# Editing an antibody Fv against an Xre/MbcA/ParS-like antitoxin

The target is an antitoxin Xre/MbcA/ParS-like toxin-binding domain-containing protein from Pseudomonadota.

Target sequence: MTKKSELELRIDELQILAIETFGTKTMADAWLHKENFALGATPISMAESESSLEEVKKVLSAISYGGVV

Starting heavy (HC) and light (LC) chains, each numbered sequentially: VH: EVQLVQSGAEVKKPGESLKISCKGSGYIYTATWIGWVRQMPGKGLEWMGIILPNRGRTRYSPSFQGQVTISADKSITTAYLQWSSLKASDTAMYYCARFPEVQPSPDSGLWGQGTLVTVSS VL: DIVMTQTPLSSPVTLGQPASISCRSSQSLPEVFGKIYLSWLQQRPGQPPRLLIYEASNRASGVPDRFSGSGAGTDFTLKISRVEAEDVGVYYCMQDDQFPETFGGGTKVEIK

In silico complex, binder last:
């Protein structure tokens, strides 16, 4: 197997963060592939660039803190 | 080639401390979970806990909470399993393993070769 | 914790004959986008475990097509269509959807 592309690495990071946020792989998969009104896209599609990835990461962070508060 | 390489076998006495290691080689996989699995002699497999090295976040299976410490040093792609005071019941084979990812990758389901820990008086 | 229960505990099989191993989970394992986080591992004598099947039915790289996985919900099956001498060992199911990840108790396949 060859090295992962930058896109694949961003997808891996996003998937791991979603699993950490939602607790299971299936819940993370569900969230990552559903159109998100606040983002205007599926969260997984926003791994296409660093800047859009950072937007999704902010949403995940907010979910984590909101779930605590 | 992607590998998880574990430190060598250990023979220890009860009450001694121990830290064993699991080093990733080949590609660096800091964005993945690394876990430790115990296999007691003649028994099955049990997850002890997991760590996400790039975040330092660690989770322990309930029966291992407080019994061991899992840590990582991402700068050298190494995870650790550590006891402050070994018991004879800690005699087992210990594996490090990578969880299968949401999408298959060259390192999905990768297991180290194992570290035999023998604790006897 | 999700408890994974395997049957049989031991499966002695004549060379060239099929073997079938069952795994039952204490909770339904969800399917999302065609993915079920249920794996099968093989541990040959004296060796570390290796991945055979991931996502319930997909063979890992280099795994012969005599190995197949199936199932959904709480009931999963690993089949070996024609057992070869190299297939001797212990087989484990594992769920890795929900922490803590858990293994079945194992099924020993041996040649009689």
């Amino acid at each position: 197997m060859t090295k992962k592309s930058e896109l694949e690495l961003r997808i891996d990071e996003l998937q791991i963060l979603a699993i950490e946020t939602f607790g299971t792989k299936t819940m993370a998969d569900a969230w990552l592939h559903k159109e998100n009104f606040a983002l205007g896209a599926t969260p997984i599609s926003m791994a296409e660039s660093e800047s859009s990835l950072e937007e999704v990461k902010k949403v995940l962070s907010a979910i984590s803190y909101g779930g605590v508060v | 080639e992607v590998q998880l390489v574990q430190s060598g076998a250990e023979v220890k006495k009860p009450g001694e401390s121990l830290k064993i290691s699991c080093k990733g080689s080949g590609y660096i996989y800091t964005a993945t979970w690394i876990g430790w699995v115990r296999q007691m002699p003649g028994k099955g497999l049990e997850w002890m806990g997991i760590i996400l090295p790039n975040r330092g976040r660690t989770r322990y299976s309930p029966s291992f909470q407080g019994q061991v410490t899992i840590s990582a040093d991402k700068s050298i792609t190494t995870a650790y399993l550590q006891w402050s005071s070994l018991k004879a019941s800690d005699t087992a084979m210990y594996y490090c393993a990578r969880f299968p990812e949401v999408q298959p990758s060259p390192d999905s389901g990768l297991w180290g070769q194992g570290t035999l820990v023998t604790v006897s008086s | 914790d999700i408890v994974m229960t395997q049957t049989p505990l031991s499966s002695p099989v004549t060379l060239g004959q099929p073997a079938s191993i069952s795994c039952r989970s204490s909770q339904s394992l969800p399917e999302v986008f065609g993915k079920i986080y249920l794996s099968w591992l093989q541990q040959r004598p004296g060796q570390p475990p290796r991945l055979l099947i991931y996502e319930a039915s997909n063979r890992a790289s280099g795994v012969p097509d005599r190995f197949s996985g199936s199932g959904a919900g709480t009931d999963f099956t690993l089949k070996i269509s024609r057992v070869e001498a190299e297939d001797v060992g212990v087989y484990y199911c594992m769920q890795d959807d929900q922490f803590p990840e858990t293994f079945g108790g194992g099924t020993k396949v041996e040649i009689k």

All structures and outcomes here are predicted rather than measured.

## 1. HC R55L and LC V32L

HC R55 rests against target L17, and LC V32 against target T26, D29 and A30. What happens if both become leucine?

Result: The variant ranks lower than the start. No reliable pose emerges, so contacts cannot tell us which leucine is responsible.

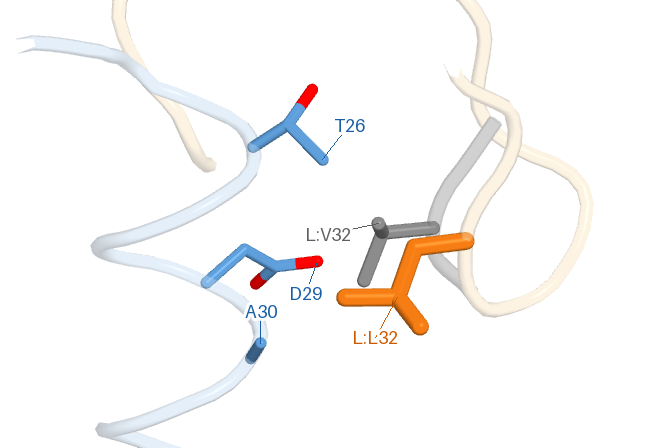
LC V32L beside target T26, D29 and A30, with the old side chain gray, the new one orange and target residues blue. Only one of the repeated predictions is pictured each time, with dashes for its possible hydrogen bonds; only those that persist from model to model count as bonds in the text.

## 2. HC V102I and LC E101Y

HC V102, in CDR-H3, touches target Q15, while LC E101 has no steady target partner. Do isoleucine and tyrosine serve better?

Result: The pair ranks higher and is carried forward. HC I102 lies against target I19, K25, A28 and D29, while LC Y101 only grazes K25. Elsewhere, LC K35 gains a salt bridge to target D29, and HC E101 loses one to target K4. Broader nonpolar packing by isoleucine may help, though neither edit is tested alone.

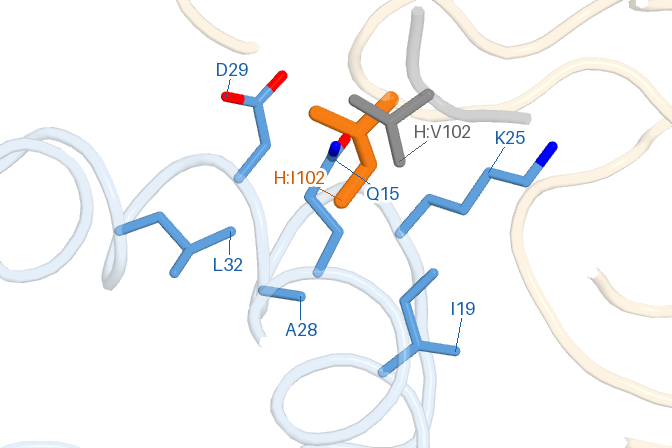
HC V102I among target Q15, I19, K25, A28 and D29.

## 3. LC F33H/D97Q

LC F33 covers target D29, A30 and H33. LC D97 hydrogen-bonds to the target backbone at K25 and T26, and to the T26 side chain. Can histidine and glutamine take over?

Result: This variant is far inferior by the score and cannot be placed with confidence. Glutamine, longer than aspartate and uncharged, may disrupt those hydrogen bonds, but the histidine could also contribute.

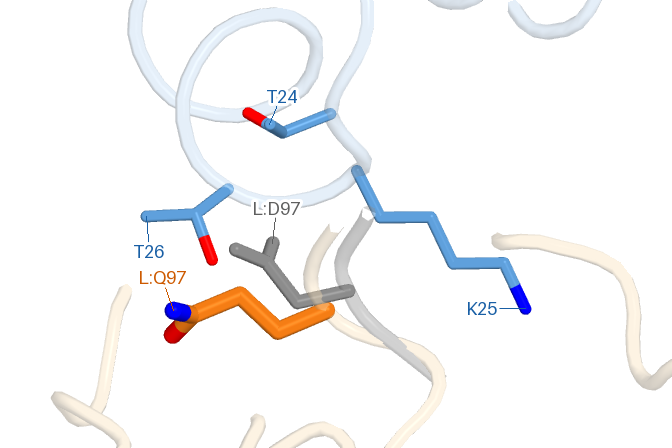
LC D97Q beside target T24, K25 and T26.

## 4. HC P100Y and LC Y101F

The backbone of HC P100 hydrogen-bonds to target K25, which LC Y101 brushes. What if the proline becomes tyrosine and the LC tyrosine sheds its hydroxyl?

Result: The design ranks far lower. HC Y100 loses the hydrogen bond and scarcely reaches K25, and LC F101 has no lasting contact. Proline's rigid ring may be holding CDR-H3 in shape.

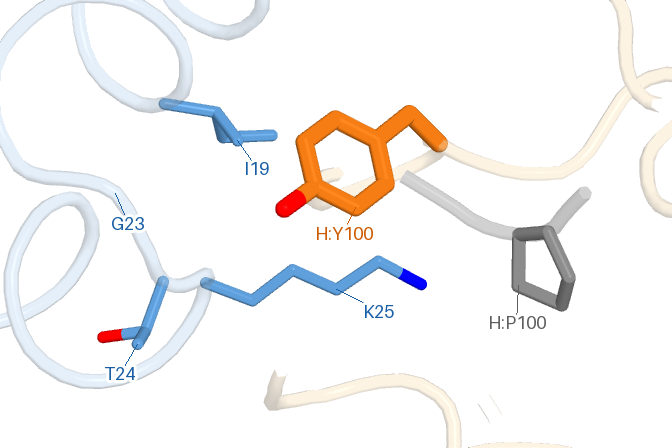
HC P100Y near target I19, G23, T24 and K25, with the old binder laid onto the new pose.

## 5. HC P100K

Suppose HC P100, with its backbone bond to target K25, changes alone. Does lysine suit a site with several acidic residues?

Result: By the score, it is far inferior. HC K100 forms a salt bridge with target D12 but sits near the like-charged target K4, and HC I102 loses contact with target K25 and A28. The new ion pair apparently cannot make up for a disturbed loop.

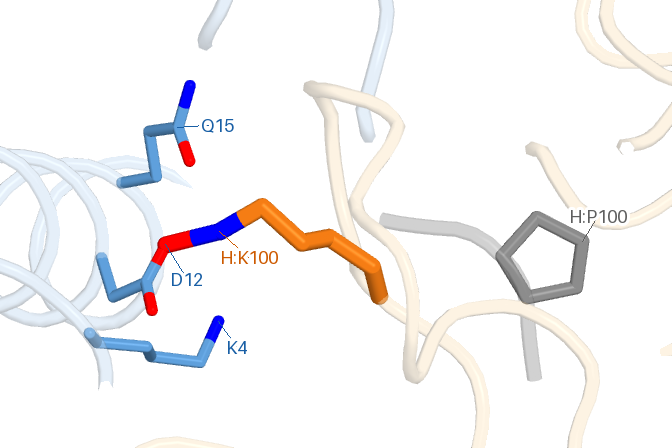
HC P100K near target K4, D12 and Q15, with the old binder laid onto the new pose.

## 6. HC A31Y/R57K

HC A31 touches target D12, and HC R57 forms a salt bridge with target E20. What do a large ring and a different cation bring?

Result: The ranking is about level, and neither edit is kept. HC Y31 reaches target E13 as well as D12, and HC K57 preserves the bridge. Either cation seems adequate, unless the two edits offset each other.

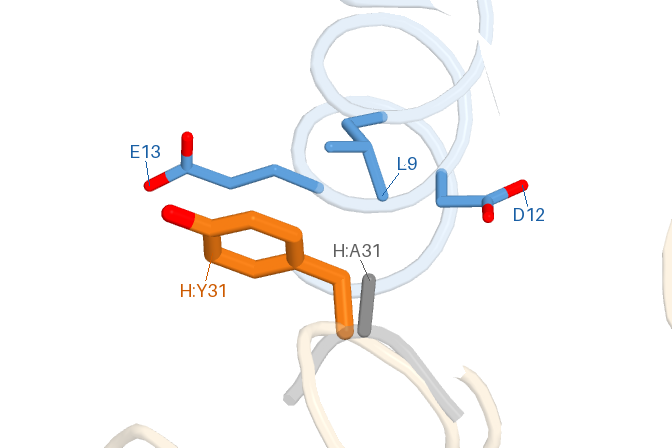
HC A31Y beside target L9, D12 and E13.

## 7. HC L52A

HC L52, in CDR-H2, makes a hydrophobic contact with target I16. What follows from trimming it to alanine?

Result: Alanine is superior by the score and joins the best design so far. It still touches I16, and HC Q103 now meets target I11. The smaller side chain may let this target helix settle more comfortably against the HC loops.

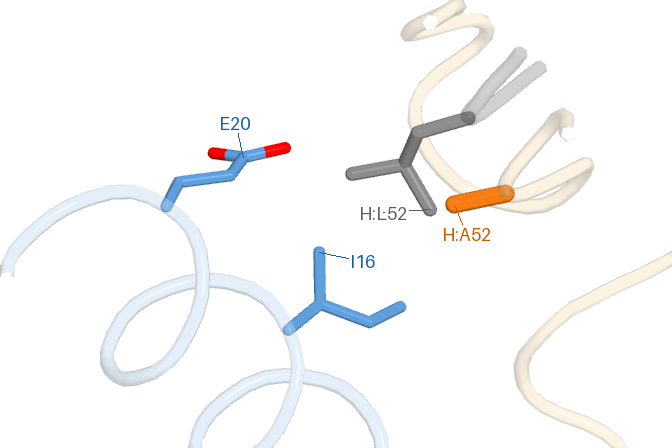
HC L52A beside target I16 and E20.

## 8. HC Y29W and LC Y37V

HC Y29 has no steady target contact. LC Y37 lies against target K25 and T26 and hydrogen-bonds to D29. How does enlarging the first to tryptophan and shrinking the second to valine fare?

Result: The pair ranks far lower, with no dependable pose. Valine lacks tyrosine's reach and hydroxyl, making the LC edit the likelier cause, though an unproven one.

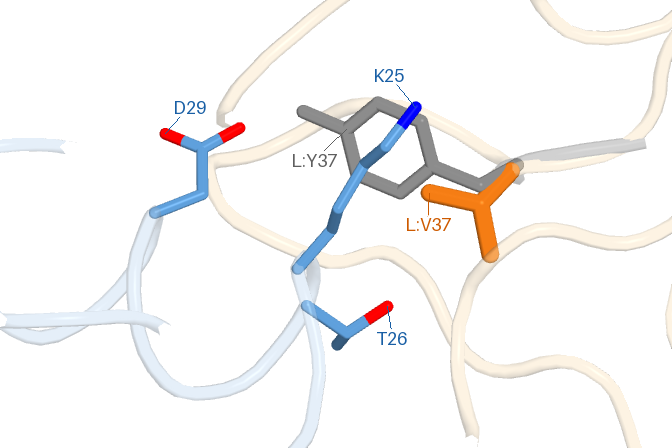
LC Y37V near target K25, T26 and D29, with the variant laid onto the earlier design's pose.

## 9. HC R55Y

HC R55 now pairs with target E13, touches L17 and lies near the target's positively charged K57. Is a neutral tyrosine preferable?

Result: The two rank about equally, so arginine stays. The tyrosine leans on target E13 and I16, and that packing may compensate for the missing salt bridge.

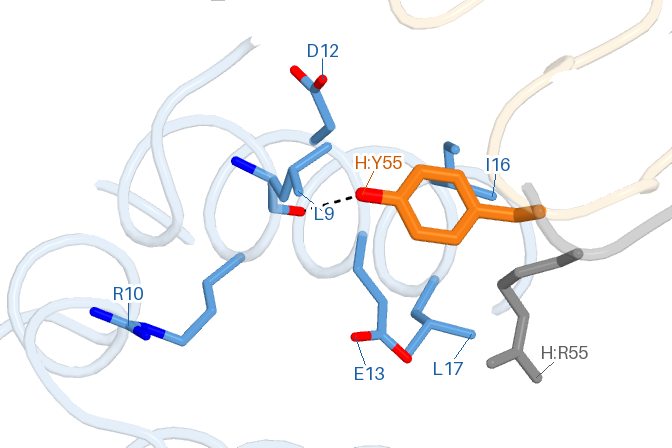
HC R55Y near target E13, I16 and L17.

## 10. LC F33D/K35V

In CDR-L1, F33 lies over target D29, A30 and H33, while LC K35 pairs with D29. What do aspartate and valine do here?

Result: They rank far lower. LC D33 finds no stable partner, LC V35 only skims target D29, and LC V32 loses its contact with that residue. Adding a negative charge while removing a positive one probably suits this acidic spot poorly.

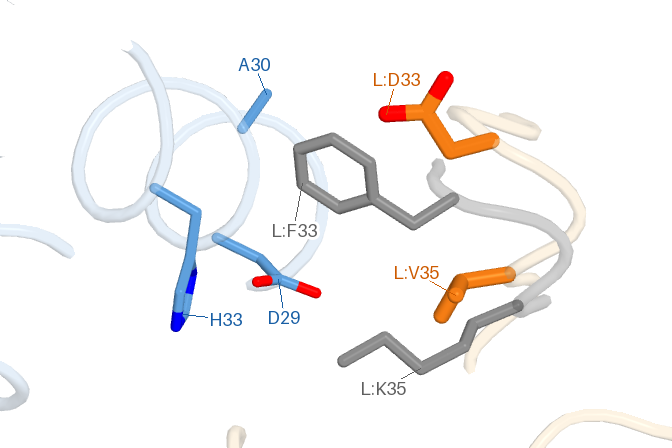
LC F33D/K35V beside target D29, A30 and H33.

## 11. HC W33F/P100K

HC W33 sits on target I16 and I19, and HC P100 bonds through its backbone to target K25. Does a smaller ring at 33 change how lysine fares at 100?

Result: The combination is far inferior by the score. HC F33 keeps both isoleucine contacts and adds target E20. HC K100 again lies by target D12 and K4, and HC I102 loses its hold on target Q15 and K25. Given step 5, replacing the proline could explain the drop.

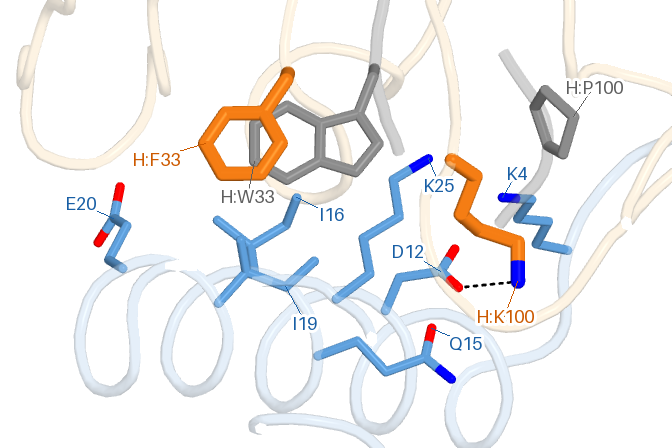
HC W33F/P100K among target K4, D12, I16, I19, E20 and K25.

## 12. HC R55F

Return to HC R55, with its bridge to target E13 and contact with L17. How does the wholly nonpolar phenylalanine compare?

Result: The ranking hardly moves, and the edit is not kept. Like tyrosine, the ring meets target E13 and I16, suggesting that neither a charge nor a hydroxyl is essential here.

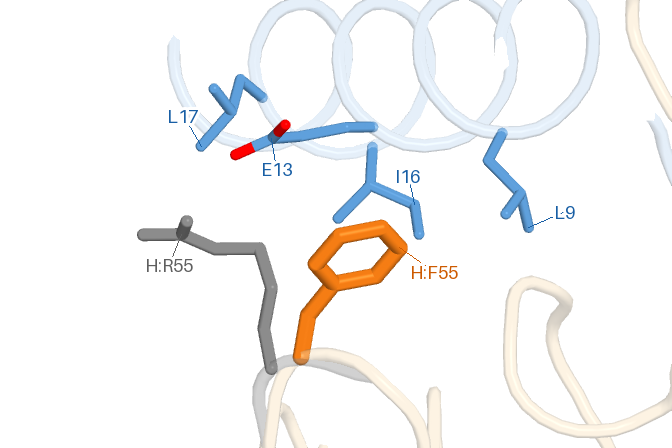
HC R55F beside target L9, E13, I16 and L17.

## 13. HC A31N and LC Y37L

HC A31 now just brushes target D12, while LC Y37 still engages target K25, T26 and D29. Can asparagine and leucine fill these places?

Result: The variant ranks far lower, and its pose is uncertain. As in step 8, losing the tyrosine's ring and its hydrogen bond to D29 is a plausible cause, but a second edit again clouds the reading.

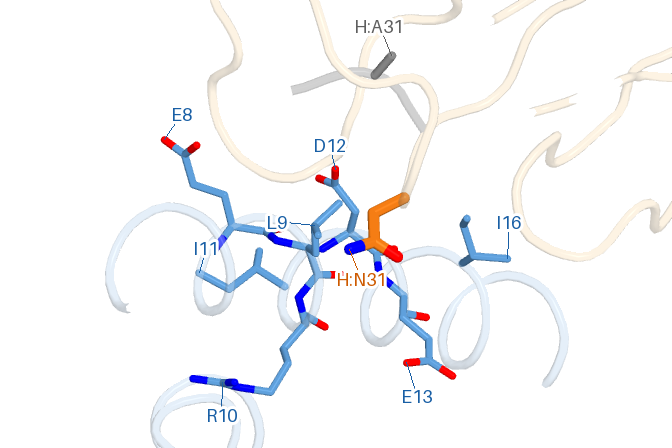
HC A31N near target L9, D12, E13 and I16, with the variant laid onto the earlier design's pose.

## 14. HC Y29S/T30D

Neither HC Y29 nor HC T30, both in CDR-H1, touches the target consistently. Will serine and aspartate matter?

Result: The pair ranks higher, and both edits are carried forward. HC S29 touches target K4 and hydrogen-bonds to D12, while HC D30 stays unengaged. HC Y27 also gains a hydrogen bond to target E8. A small polar residue may let the loop approach more closely, although the credit belongs to the pair.

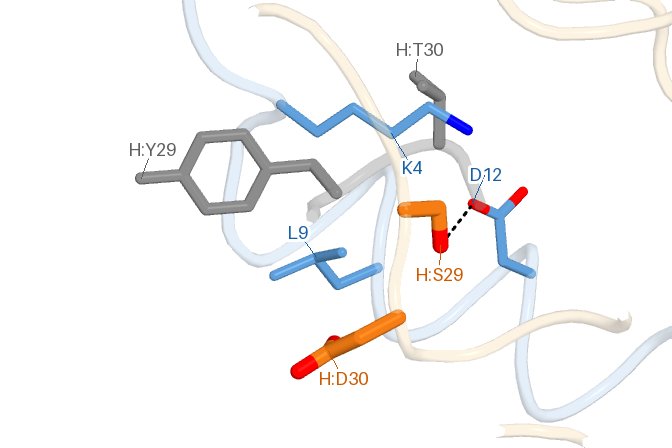
HC Y29S/T30D near target K4, L9 and D12, with the old binder laid onto the new pose.

## 15. LC F33S

LC F33 now spans target D29, A30, H33 and K34. What happens when serine replaces the ring?

Result: The design ranks about the same, and phenylalanine stays. Serine makes no steady contact, and the salt bridge from HC R57 to target E20 also disappears. The contacts do not explain the tie, and the ring seems to contribute less than its footprint suggests.

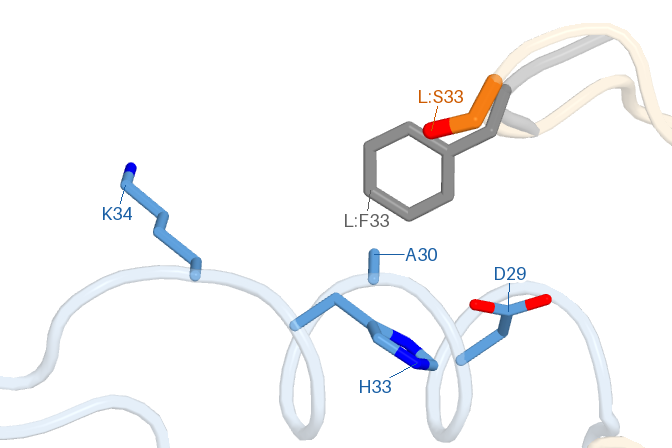
LC F33S beside target D29, A30, H33 and K34.

## 16. HC P100A and LC Y101N

Target K25 has a hydrogen bond with the HC P100 backbone and a glancing contact with LC Y101. Would the compact alanine and asparagine fit?

Result: They are far inferior by the score. Alanine keeps the backbone bond, but LC N101 has no steady contact and HC S29 loses its packing against target K4. With the earlier edits at HC 100, this suggests that proline's constraint matters beyond that bond, though the asparagine may share the blame.

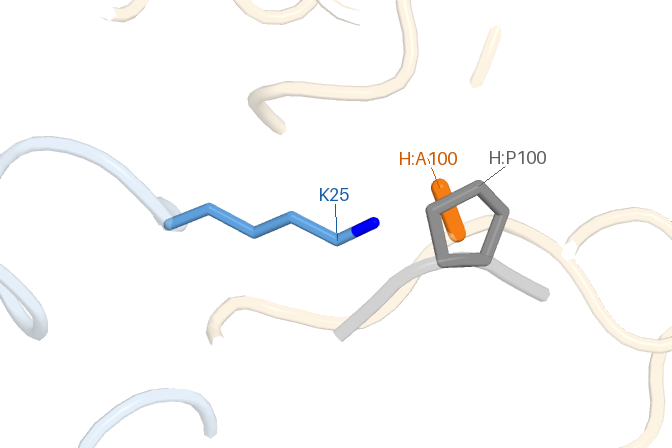
HC P100A beside target K25.

## 17. HC A52V/I102H

HC A52 now barely reaches target I16. HC I102 nestles among target I19, K25, A28 and D29, with a backbone bond to Q15. What do valine and histidine offer?

Result: This design ranks far lower. Valine meets I16, but histidine leaves the isoleucine's patch for target I11 and Q15, and CDR-H1 loses its hydrogen bonds to target E8 and D12. Both the vacated patch and renewed bulk at HC 52 could be costly.

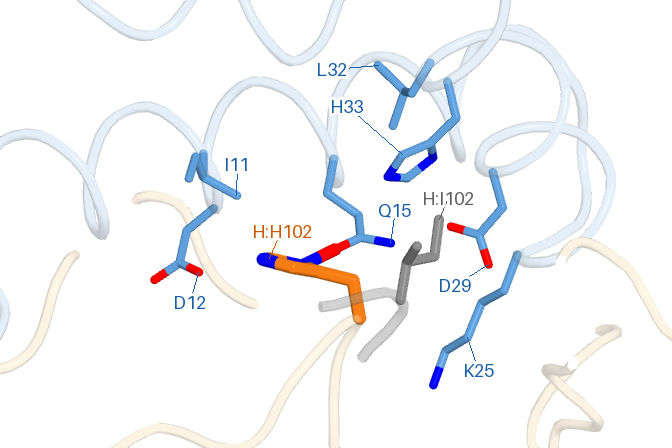
HC I102H among target I11, Q15, K25 and D29.

## 18. HC W33F and LC F33N

HC W33 covers target I16, I19 and E20, and LC F33 covers target D29, A30, H33 and K34. How do the smaller phenylalanine and asparagine fare?

Result: The pair ranks lower and is set aside. HC F33 keeps the isoleucines but loses E20, while LC N33 hydrogen-bonds to D29. Since LC 33 tolerates serine, the smaller HC ring is the likelier cause, though it is never tested alone.

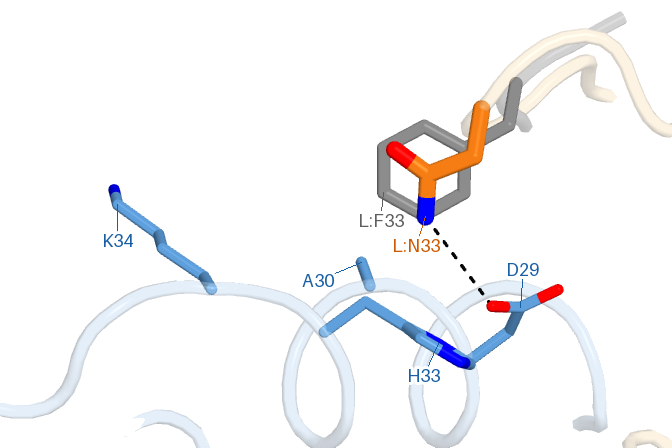
LC F33N beside target D29, A30, H33 and K34.

## What the predictions favor

The best design overall comes from step 14 and carries HC Y29S/T30D/L52A/V102I and LC E101Y. It ranks far higher than the start, with a confidently predicted interface.

Its sequence: VH: EVQLVQSGAEVKKPGESLKISCKGSGYISDATWIGWVRQMPGKGLEWMGIIAPNRGRTRYSPSFQGQVTISADKSITTAYLQWSSLKASDTAMYYCARFPEIQPSPDSGLWGQGTLVTVSS VL: DIVMTQTPLSSPVTLGQPASISCRSSQSLPEVFGKIYLSWLQQRPGQPPRLLIYEASNRASGVPDRFSGSGAGTDFTLKISRVEAEDVGVYYCMQDDQFPYTFGGGTKVEIK

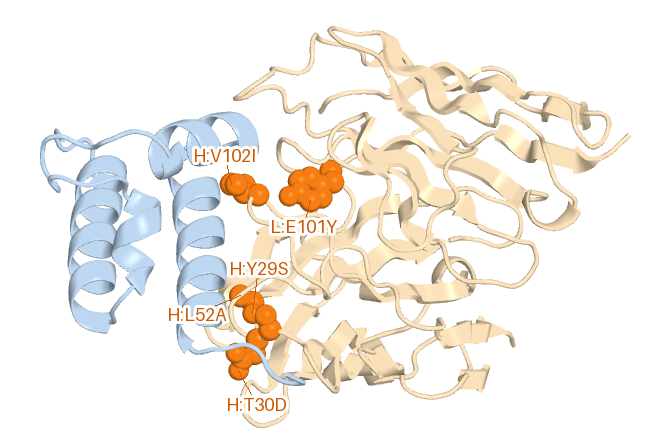
The whole final complex, with the target pale blue, the binder pale orange and side chains that differ from the start as orange spheres.

Around target K25, the predictions favor proline at HC 100 and a nonpolar isoleucine at HC 102 that reaches target I19 and A28. On the LC side, they favor polar partners: D96 and D97 for target K25 and T26, and K35 and Y37 for target D29. Along the target helix from E8 to E20, they favor a small alanine at HC 52, a hydrogen-bonding serine at HC 29 and a broad tryptophan at HC 33. Of these preferences, only those at HC 52 and HC 100 rest on single edits; the others are inferred from paired edits or contacts.

There is latitude at HC 55, which accepts aromatic rings, and at LC 33, which accepts serine. The predictions disfavor replacing HC P100, even to gain a salt bridge. They also disfavor variants that put histidine at HC 102, an aliphatic residue at LC 37, glutamine at LC 97, or more negative charge beside target D29.